Biochemist: The target is the pyruvate dehydrogenase complex repressor from Pseudomonadota: MQFETINPPKVSDVIVSQIEQLILDGVLKPGERLLPERELAQELNVSRPSLREAITTLKSRGLLRSSRGGRHYVVDIIAPALTDPLVELLKNHPKTMFDVLELRHALEEVAAYFAALRATEADREILRCRFAELEEIQHGGRDPQHDAMVDANFHLAIADASHNVALIHVMRSLFSLLLGNICRSLERLYTRESSYVIVHSQHEAILQAVLERNPETARQAAHVHLAFVETTLRELDEETSRQERSQSRLRNLPDLEASPSP

The starting nanobody, numbered sequentially along its chain, is: QVQLVESGGGLVQAGGTLKLSCAASGSIASFYLLAWYRQAPGKQRELVASIYRSSFTKYADSVKGRFTISKDNAENTLYLRMNSLKPEDTAVYYCKAIRVGGVDYEDYWGQGTQVTVSS

Folding the sequences together gives this model.
């Protein structure tokens, strides 16, 4: 009467838990295809029936989906809610860039704070590598797609170092979706030398606060950086709007915009 | 507040070498970025080389492999060693120092030193 029955977990339940952990840890990425069932069963050293039962459970939980060819892939839990309708709104509404930046601002402050508290030595080494890549970015925005990827990798490495699983997944989905907006932001920021140098120093300040394990300093450094980026991009938008209105007026003058001709 | 004075310019034949110096009136260790710019007649001022507080360096493509930027914090002096000089390198060379903190940005310029490379 004093003892409860001991029930060891089923092999399929262990498989489910391991795959869920790999998804949570980002080892299995959204959209990634799993090995065929036979090969995966061999890799896990389990029976195919146990693996099939686990896959069925993961599919019922919405974490895996099957293609027509019978291969299984990891579902992107967050991107479907953001991808189809929001992508079109983001493309067609320039002010939406500032809403994205505001979201980044809130998430990156939290990420920097917890990275300073929780970064492992492996995380710190990755952060140093990502910062070295940032140092290679050139003034003038000559390779904006590459620069955006390098910038995103640095900020995502901070999120990884936070060891907050929810934050990591939200930020990876958001950055994957919004890389084009990041690219345009960086290209515009780097048209001014002062913005380029200030941003470079701000990235270094965030890194140093995280490496020194100063969480409130790291949060504040991230705040200063994202607030500066938002302010500078608004100023550049205002300058561009004035230039475009003046150019439109010039183009609408009779015969002035035409080449000199009879 | 901080004064920068360039020296070491002059006339040199193509293929020659010059070493420019930029003496600061105060500590250069506090500057985030130190740089050399040049301005050829009728052209815009352009970045030649920069050195960060971390000692990381960058070069314009036109001078990479020929020019070397360096600094001496103890002597408060920035240097530019220019090898394999070409007539296209003829310009006034300016020293620049940049201090940043948070969102604050201050830059300081020297008066320039003339470099002339004869063919």
């Amino acid at each position: 009467m004093q003892f409860e029955t001991i029930n060891p977990p089923k092999v399929s339940d262990v498989i489910v838990s391991q795959i869920e952990q790999l998804i949570l840890d980002g080892v299995l990425k959204p959209g990634e295809r799993l090995l065929p069932e036979r090969e995966l069963a061999q890799e896990l050293n389990v029976s195919r029936p146990s693996l099939r039962e686990a896959i069925t459970t993961l599919k019922s939980r919405g974490l895996l989906r099957s293609s027509r060819g019978g291969r299984h892939y990891v579902v992107d839990i967050i991107a479907p809610a953001l991808t189809d309708p929001l992508v079109e709104l983001l493309k067609n509404h320039p002010k939406t860039m500032f809403d994205v930046l505001e979201l980044r601002h809130a998430l990156e402050e939290v990420a920097a704070y917890f990275a300073a508290l929780r970064a492992t030595e492996a995380d710190r080494e990755i952060l140093r590598c990502r910062f070295a890549e940032l140092e290679e970015i050139q003034h003038g925005g000559r390779d904006p797609q590459h620069d955006a990827m390098v910038d995103a990798n640095f900020h995502l490495a901070i999120a990884d170092a936070s060891h907050n699983v929810a934050l990591i997944h939200v930020m990876r989905s958001l950055f994957s979706l919004l890389l084009g907006n990041i690219c345009r932001s960086l290209e515009r920021l780097y048209t001014r030398e002062s913005s380029y140098v200030i941003v470079h120093s701000q990235h270094e300040a965030i890194l140093q606060a995280v490496l020194e394990r100063n969480p409130e300093t790291a949060r504040q450094a991230a705040h200063v950086h994202l607030a500066f980026v938002e302010t500078t991009l608004r100023e550049l938008d205002e300058e561009t709007s004035r230039q475009e209105r003046s150019q439109s007026r010039l183009r609408n003058l009779p015969d002035l915009e035409a080449s000199p001709s009879p | 507040q901080v004064q920068l004075v360039e020296s070491g310019g002059g006339l040199v034949q193509a293929g020659g070498t010059l070493k420019l110096s930029c003496a600061a009136s105060g500590s250069i260790a506090s500057f985030y970025l130190l740089a050399w710019y040049r301005q050829a007649p009728g052209k815009q001022r352009e970045l030649v080389a920069s050195i960060y507080r971390s000692s990381f360096t960058k070069y314009a493509d036109s001078v990479k492999g020929r020019f070397t930027i360096s600094k001496d914090n103890a002597e408060n002096t920035l240097y530019l060693r220019m090898n394999s000089l070409k007539p296209e390198d003829t310009a006034v060379y300016y020293c620049k120092a940049i201090r940043v903190g948070g969102v604050d940005y201050e830059d300081y310029w020297g008066q320039g030193t003339q470099v002339t490379v004869s063919s």

Where does it sit?

Structural biologist: On the target's helical stretch from E193 to E204, with F228 and the segment from E135 to R142 alongside. All three CDRs take part, and the nanobody's framework Y37 and D61 meet target E193 and R142, respectively. The structures and binding effects are all model predictions, and experiments might show otherwise.

Biochemist: What does L33W/T57P do, in CDR1 and CDR2?

Structural biologist: It is predicted to bind far worse than the starting sequence. Binder L33 rests on target V197, and the larger tryptophan also reaches H139, while position 57 makes no stable contact. However, binder Y32 loses its V197 packing and H200 hydrogen bond, and binder K58 its bond to target Y196. The ring may unsettle its neighbours in this setting.

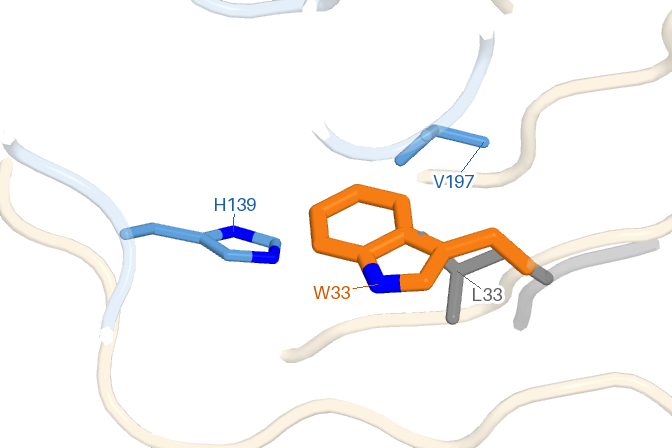
L33W beside target H139 and V197, with the old side chain gray, the new one orange and the target blue. The close-ups each come from a single predicted structure, whose polar contacts are dashed; the description keeps to bonds found in a majority of the models.

Biochemist: And L33V/F56V/V100I, with an edit in each CDR?

Structural biologist: That ranks far worse, with no reliable placement. In the parent sequence, L33 covers target V197, F56 lies against E135 and E136, and V100 meets S201. The smaller valines may leave gaps, but the edits can't be separated.

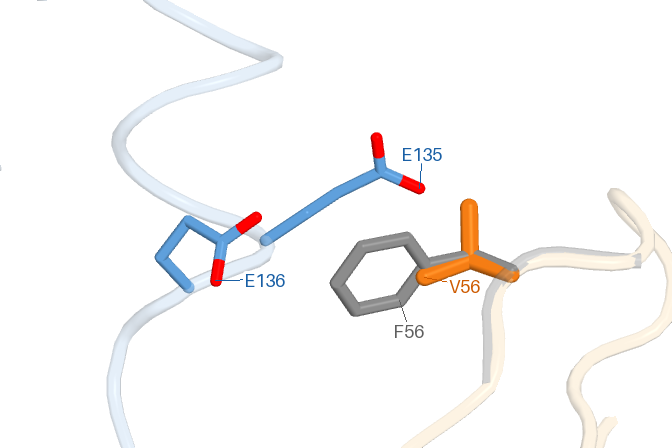
F56V overlaid on the parent's pose, near target E135 and E136.

Biochemist: How about Y32Q/Y52Q/K58L?

Structural biologist: It is predicted to be severely damaging, and the pose is uncertain. Both tyrosines pack against target H200, while binder K58 hydrogen-bonds to Y196 and the backbone of E135 and I137. Glutamine offers no ring, and leucine's side chain no hydrogen bonds.

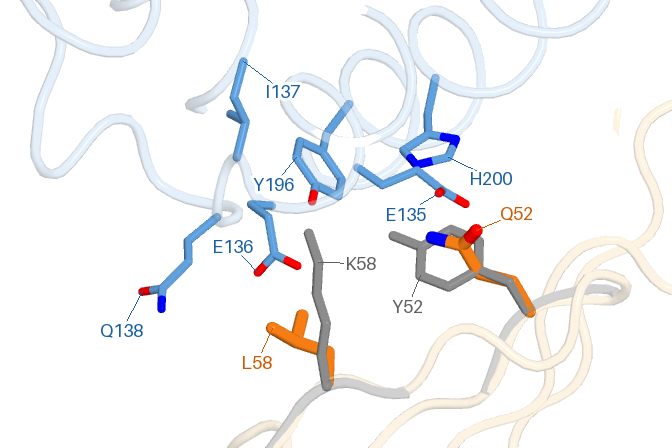
K58L and Y52Q overlaid on the parent's pose, near target E135, I137, Y196 and H200.

Biochemist: What about Y32E/Y105A, in CDR1 and CDR3?

Structural biologist: This pair is predicted to weaken binding greatly, leaving no convincing pose. Binder Y32 lies across target V197, H200 and S201 and hydrogen-bonds to H200 and E204, so glutamate could face repulsion from E204. Alanine also removes the ring covering target S194 and I198.

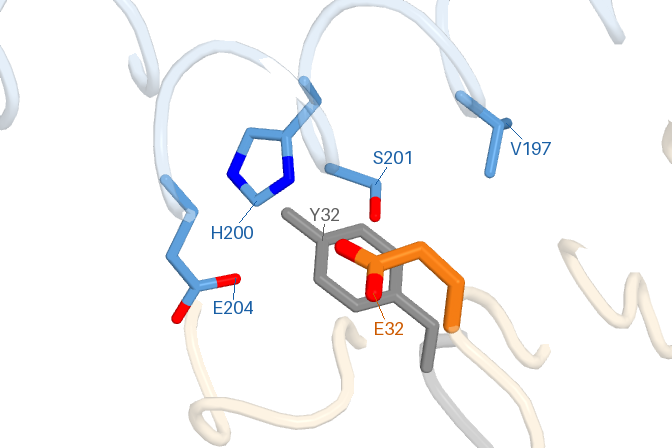
Y32E with target V197, H200, S201 and E204.

Biochemist: Suppose Y32E comes with another CDR3 edit, as Y32E/V103T?

Structural biologist: It also ranks far below the parent sequence, without a dependable pose. Besides losing the tyrosine, it makes binder V103 polar, which probably suits its hydrophobic partner, target F228, less well.

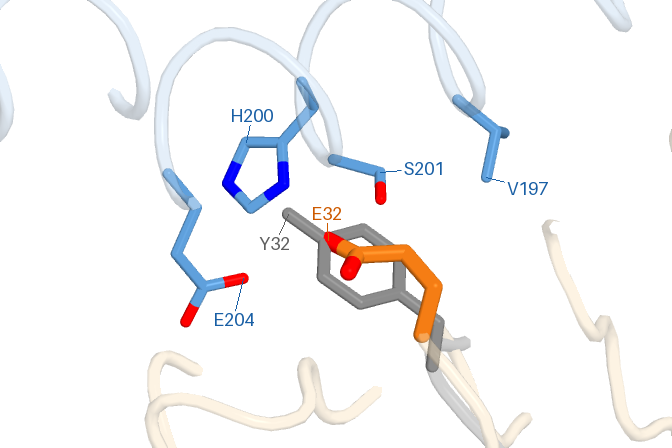
Y32E near target H200 and E204.

Biochemist: And Y32E/L33W, side by side in CDR1?

Structural biologist: The prediction is strongly deleterious, and the nanobody shifts. Its E32 only grazes target V197, while W33 settles on E193, S194 and V197. New contacts form, but binder Y37 loses its bond to E193, Y52 leaves H200, and F56 leaves E135.

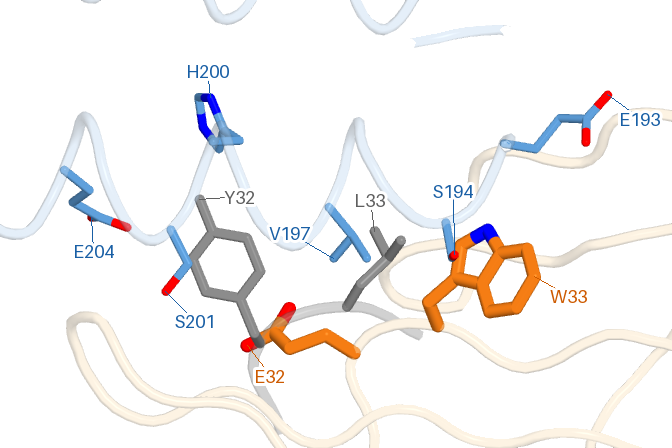
Y32E and L33W with target E193, S194, V197, H200 and E204.

Biochemist: What happens with K58F/G102F/Y105T?

Structural biologist: It is predicted to bind much worse, and its position is unresolved. Phenylalanine can't replace binder K58's hydrogen bonds, and threonine offers target I198 less surface than Y105. The edits also add a ring at binder G102, whose backbone bonds to target Q202. Their separate effects are unclear.

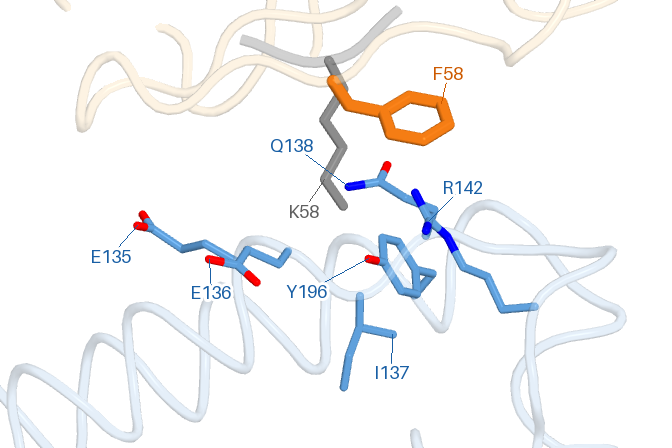
K58F near target E135, I137 and Y196.

Biochemist: How does Y32E/G102L fare?

Structural biologist: Far worse in the ranking, with no trustworthy pose. Leucine might disturb the backbone contact with target Q202, but Y32E recurs across these poor designs, so I suspect it more.

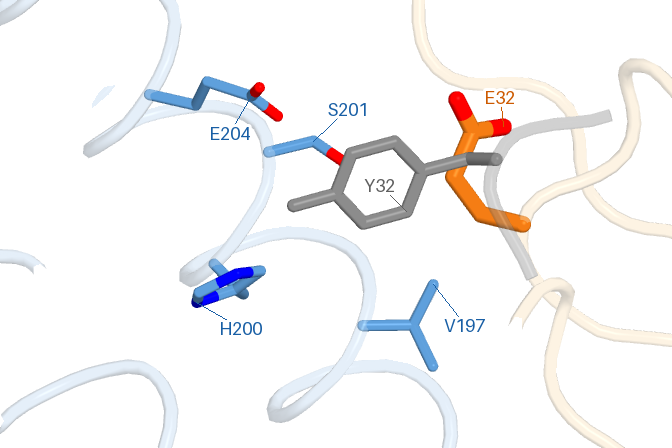
Y32E beside target V197, H200, S201 and E204.

Biochemist: And F56H/K58D/K96V?

Structural biologist: It is predicted to be highly damaging, and no clear pose emerges. Valine removes the salt bridge from binder K96 to target E193. Aspartate brings negative charge near target E135 and E136, where histidine also replaces F56's hydrophobic face.

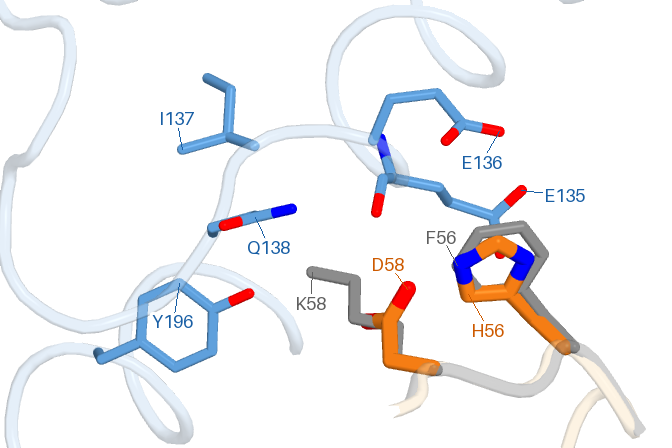
K58D and F56H overlaid on the parent's pose, near target E135, E136 and Y196.

Biochemist: What about Y52W/D107E, in CDR2 and CDR3?

Structural biologist: This is predicted to strengthen binding, and it becomes the parent sequence. Binder Y52 packs only on target H200, whereas tryptophan spans Y196, V197 and H200. Binder D107 has no lasting contact, and E107 approaches the like charge of target E193. The broader ring therefore seems the likelier contributor, though neither edit appears alone.

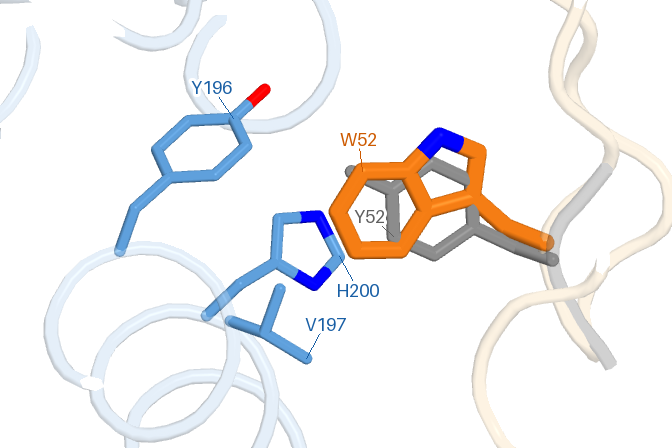
Y52W against target Y196, V197 and H200.

Biochemist: On that parent sequence, what does Y32D/K58P/G102A do?

Structural biologist: It ranks much worse and can't be placed reliably. Aspartate trades the binder's ring for an acid near target E204, proline removes K58's hydrogen bonds, and alanine may restrict the loop by target Q202.

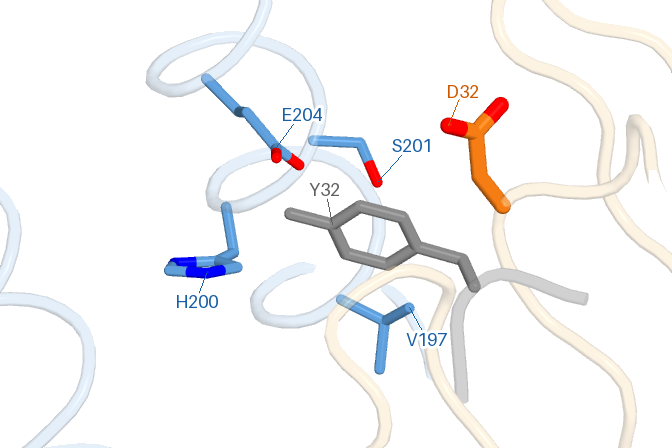
Y32D with target V197, H200, S201 and E204.

Biochemist: And R53W/K96Y/Y105N?

Structural biologist: Binding is predicted to weaken sharply, with the pose in doubt. Binder R53, in CDR2, only brushes target E204. The salt bridge to E193 is again removed, and a polar asparagine replaces the ring beside target I198. Either could matter.

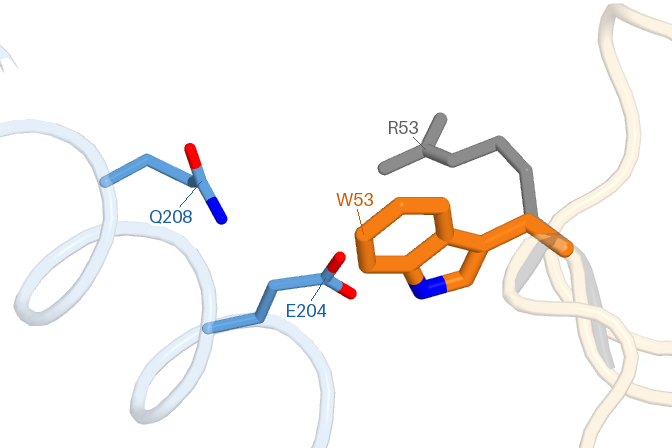
R53W overlaid on the parent's pose, near target E204 and Q208.

Biochemist: What does L33W/T57P do with W52 and E107 present?

Structural biologist: Here it is predicted to be beneficial, and both edits carry forward. Binder L33 only skims target V197, whereas W33 packs on V197 and E193. Binder W52 gains packing and a backbone hydrogen bond with target E135, although Y32 again loses its V197 packing and a bond to H200. P57 has no stable target contact. The same edits rank far worse on the starting sequence, so perhaps the two tryptophans fit best together.

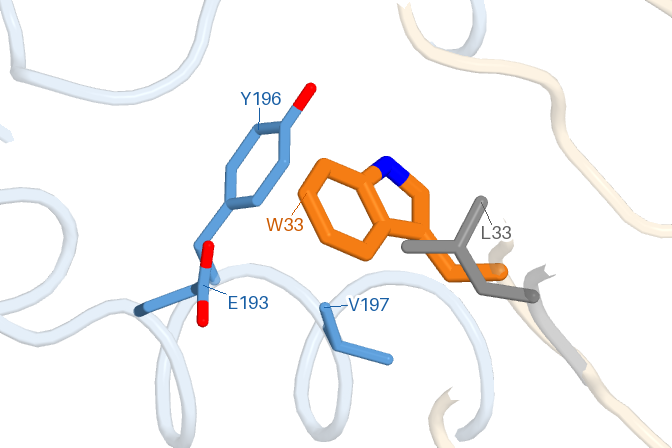
L33W with target E193, Y196 and V197.

Biochemist: How about F56Y/G102Y?

Structural biologist: It is predicted to be about neutral, so the parent sequence stays. Binder Y56 keeps phenylalanine's packing on target E135 and E136. Y102 reaches target V224, where glycine only lightly touches I198, S201 and Q202. Binder K58 picks up target Q138, but V103 leaves F228, so gains and losses may cancel.

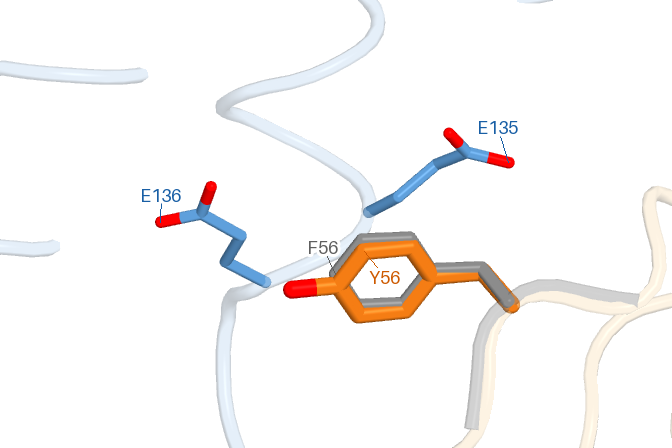
F56Y against target E135 and E136.

Biochemist: And Y32W/F56E?

Structural biologist: That is predicted to bind far worse, with no credible pose. Tryptophan lacks the hydroxyl that binder Y32 can offer target E204, and may be too bulky. Glutamate at 56 would face the target's acidic E135 and E136.

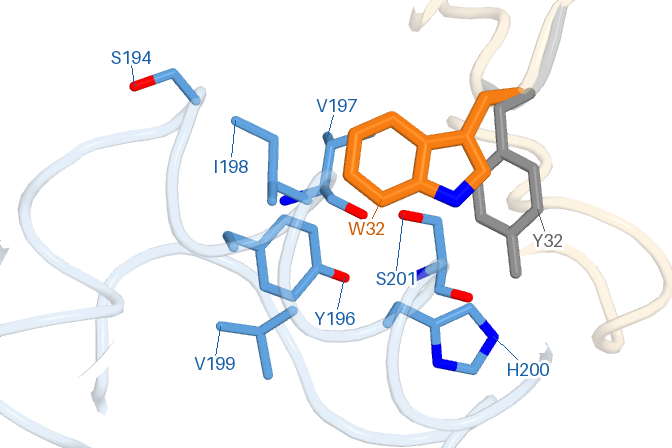
Y32W overlaid on the parent's pose, near target V197, H200 and S201.

Biochemist: What if W33L/W52Y restores those starting residues?

Structural biologist: The reversal is predicted to be very deleterious. Binder L33 loses target E193 and scarcely reaches V197. Y52 keeps H200 and hydrogen-bonds to Y196, but gives up packing on E135, Y196 and V197. Binder Y32 recovers its earlier contacts, apparently without compensating. Since P57 and E107 remain, this supports the tryptophans as a pair.

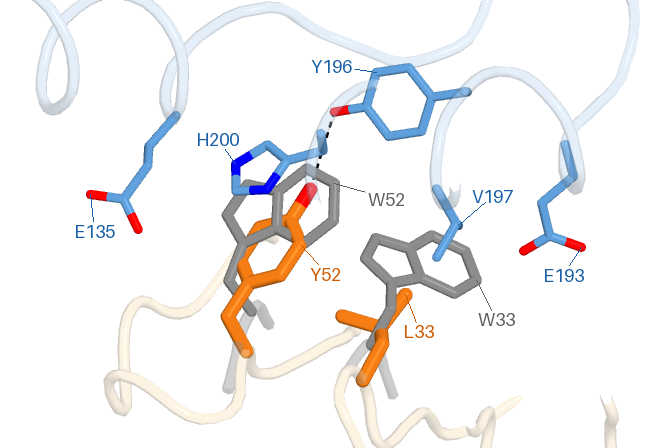
W52Y and W33L with target E135, E193, Y196, V197 and H200.

Biochemist: What about K58N/D104T/Y105A?

Structural biologist: It is predicted to be advantageous and becomes the parent sequence. Binder N58 keeps the bond to target E135's backbone and packs on Q138, giving up lysine's contacts with E136, I137 and Y196. T104 brushes target I198, where aspartate has no steady contact, and A105 still meets S194 and I198, so that ring appears dispensable here. Binder Y32 regains target V197, W33 adds Y196, and Y59's backbone bonds to Q138. Shorter side chains may allow closer seating, but no single edit can take the credit.

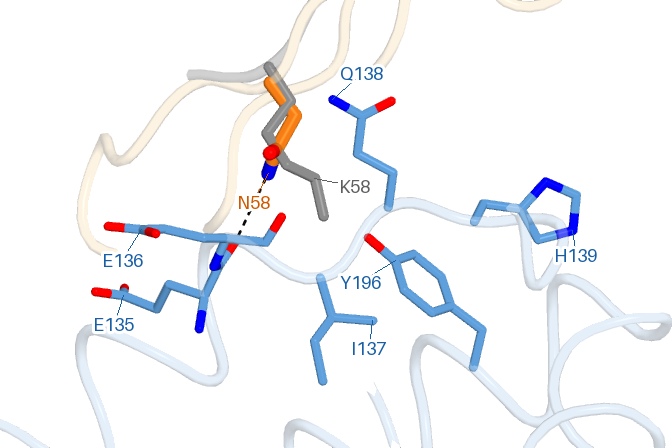
K58N with target E135, E136, I137, Q138 and Y196.

Biochemist: Which design ranks best overall?

Structural biologist: That one, carrying L33W/Y52W/T57P/K58N/D104T/Y105A/D107E. It ranks far above the start, with a confidently predicted interface.

Its sequence is: QVQLVESGGGLVQAGGTLKLSCAASGSIASFYWLAWYRQAPGKQRELVASIWRSSFPNYADSVKGRFTISKDNAENTLYLRMNSLKPEDTAVYYCKAIRVGGVTAEEYWGQGTQVTVSS

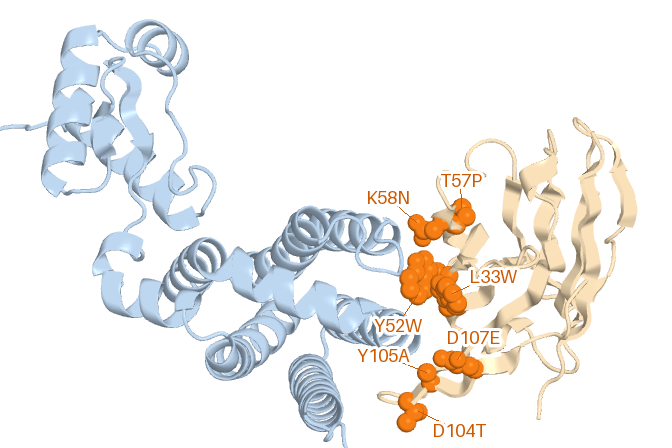
The final complex, with the target pale blue, the binder pale orange and the changed side chains as orange spheres.

Biochemist: So what does this target want from a binder?

Structural biologist: The predictions favor aromatic cover over target Y196, V197 and H200, supplied by binder W33 and W52 together, with Y32 alongside bonding to E204. They favor phenylalanine or tyrosine at binder 56 against target E135 and E136, and a hydrogen-bond donor at 58, such as asparagine, for E135's backbone. The best design also keeps binder K96 and Y37 on target E193, D61 on R142, and the hydrophobic I98, V100 and V103 on V197, I198 and F228. Alanine can suffice at binder 105.

They disfavor designs that replace binder Y32, put acids at 56 or 58, lose K96 or revert both tryptophans. Those edits all come in combinations, so their individual costs remain uncertain.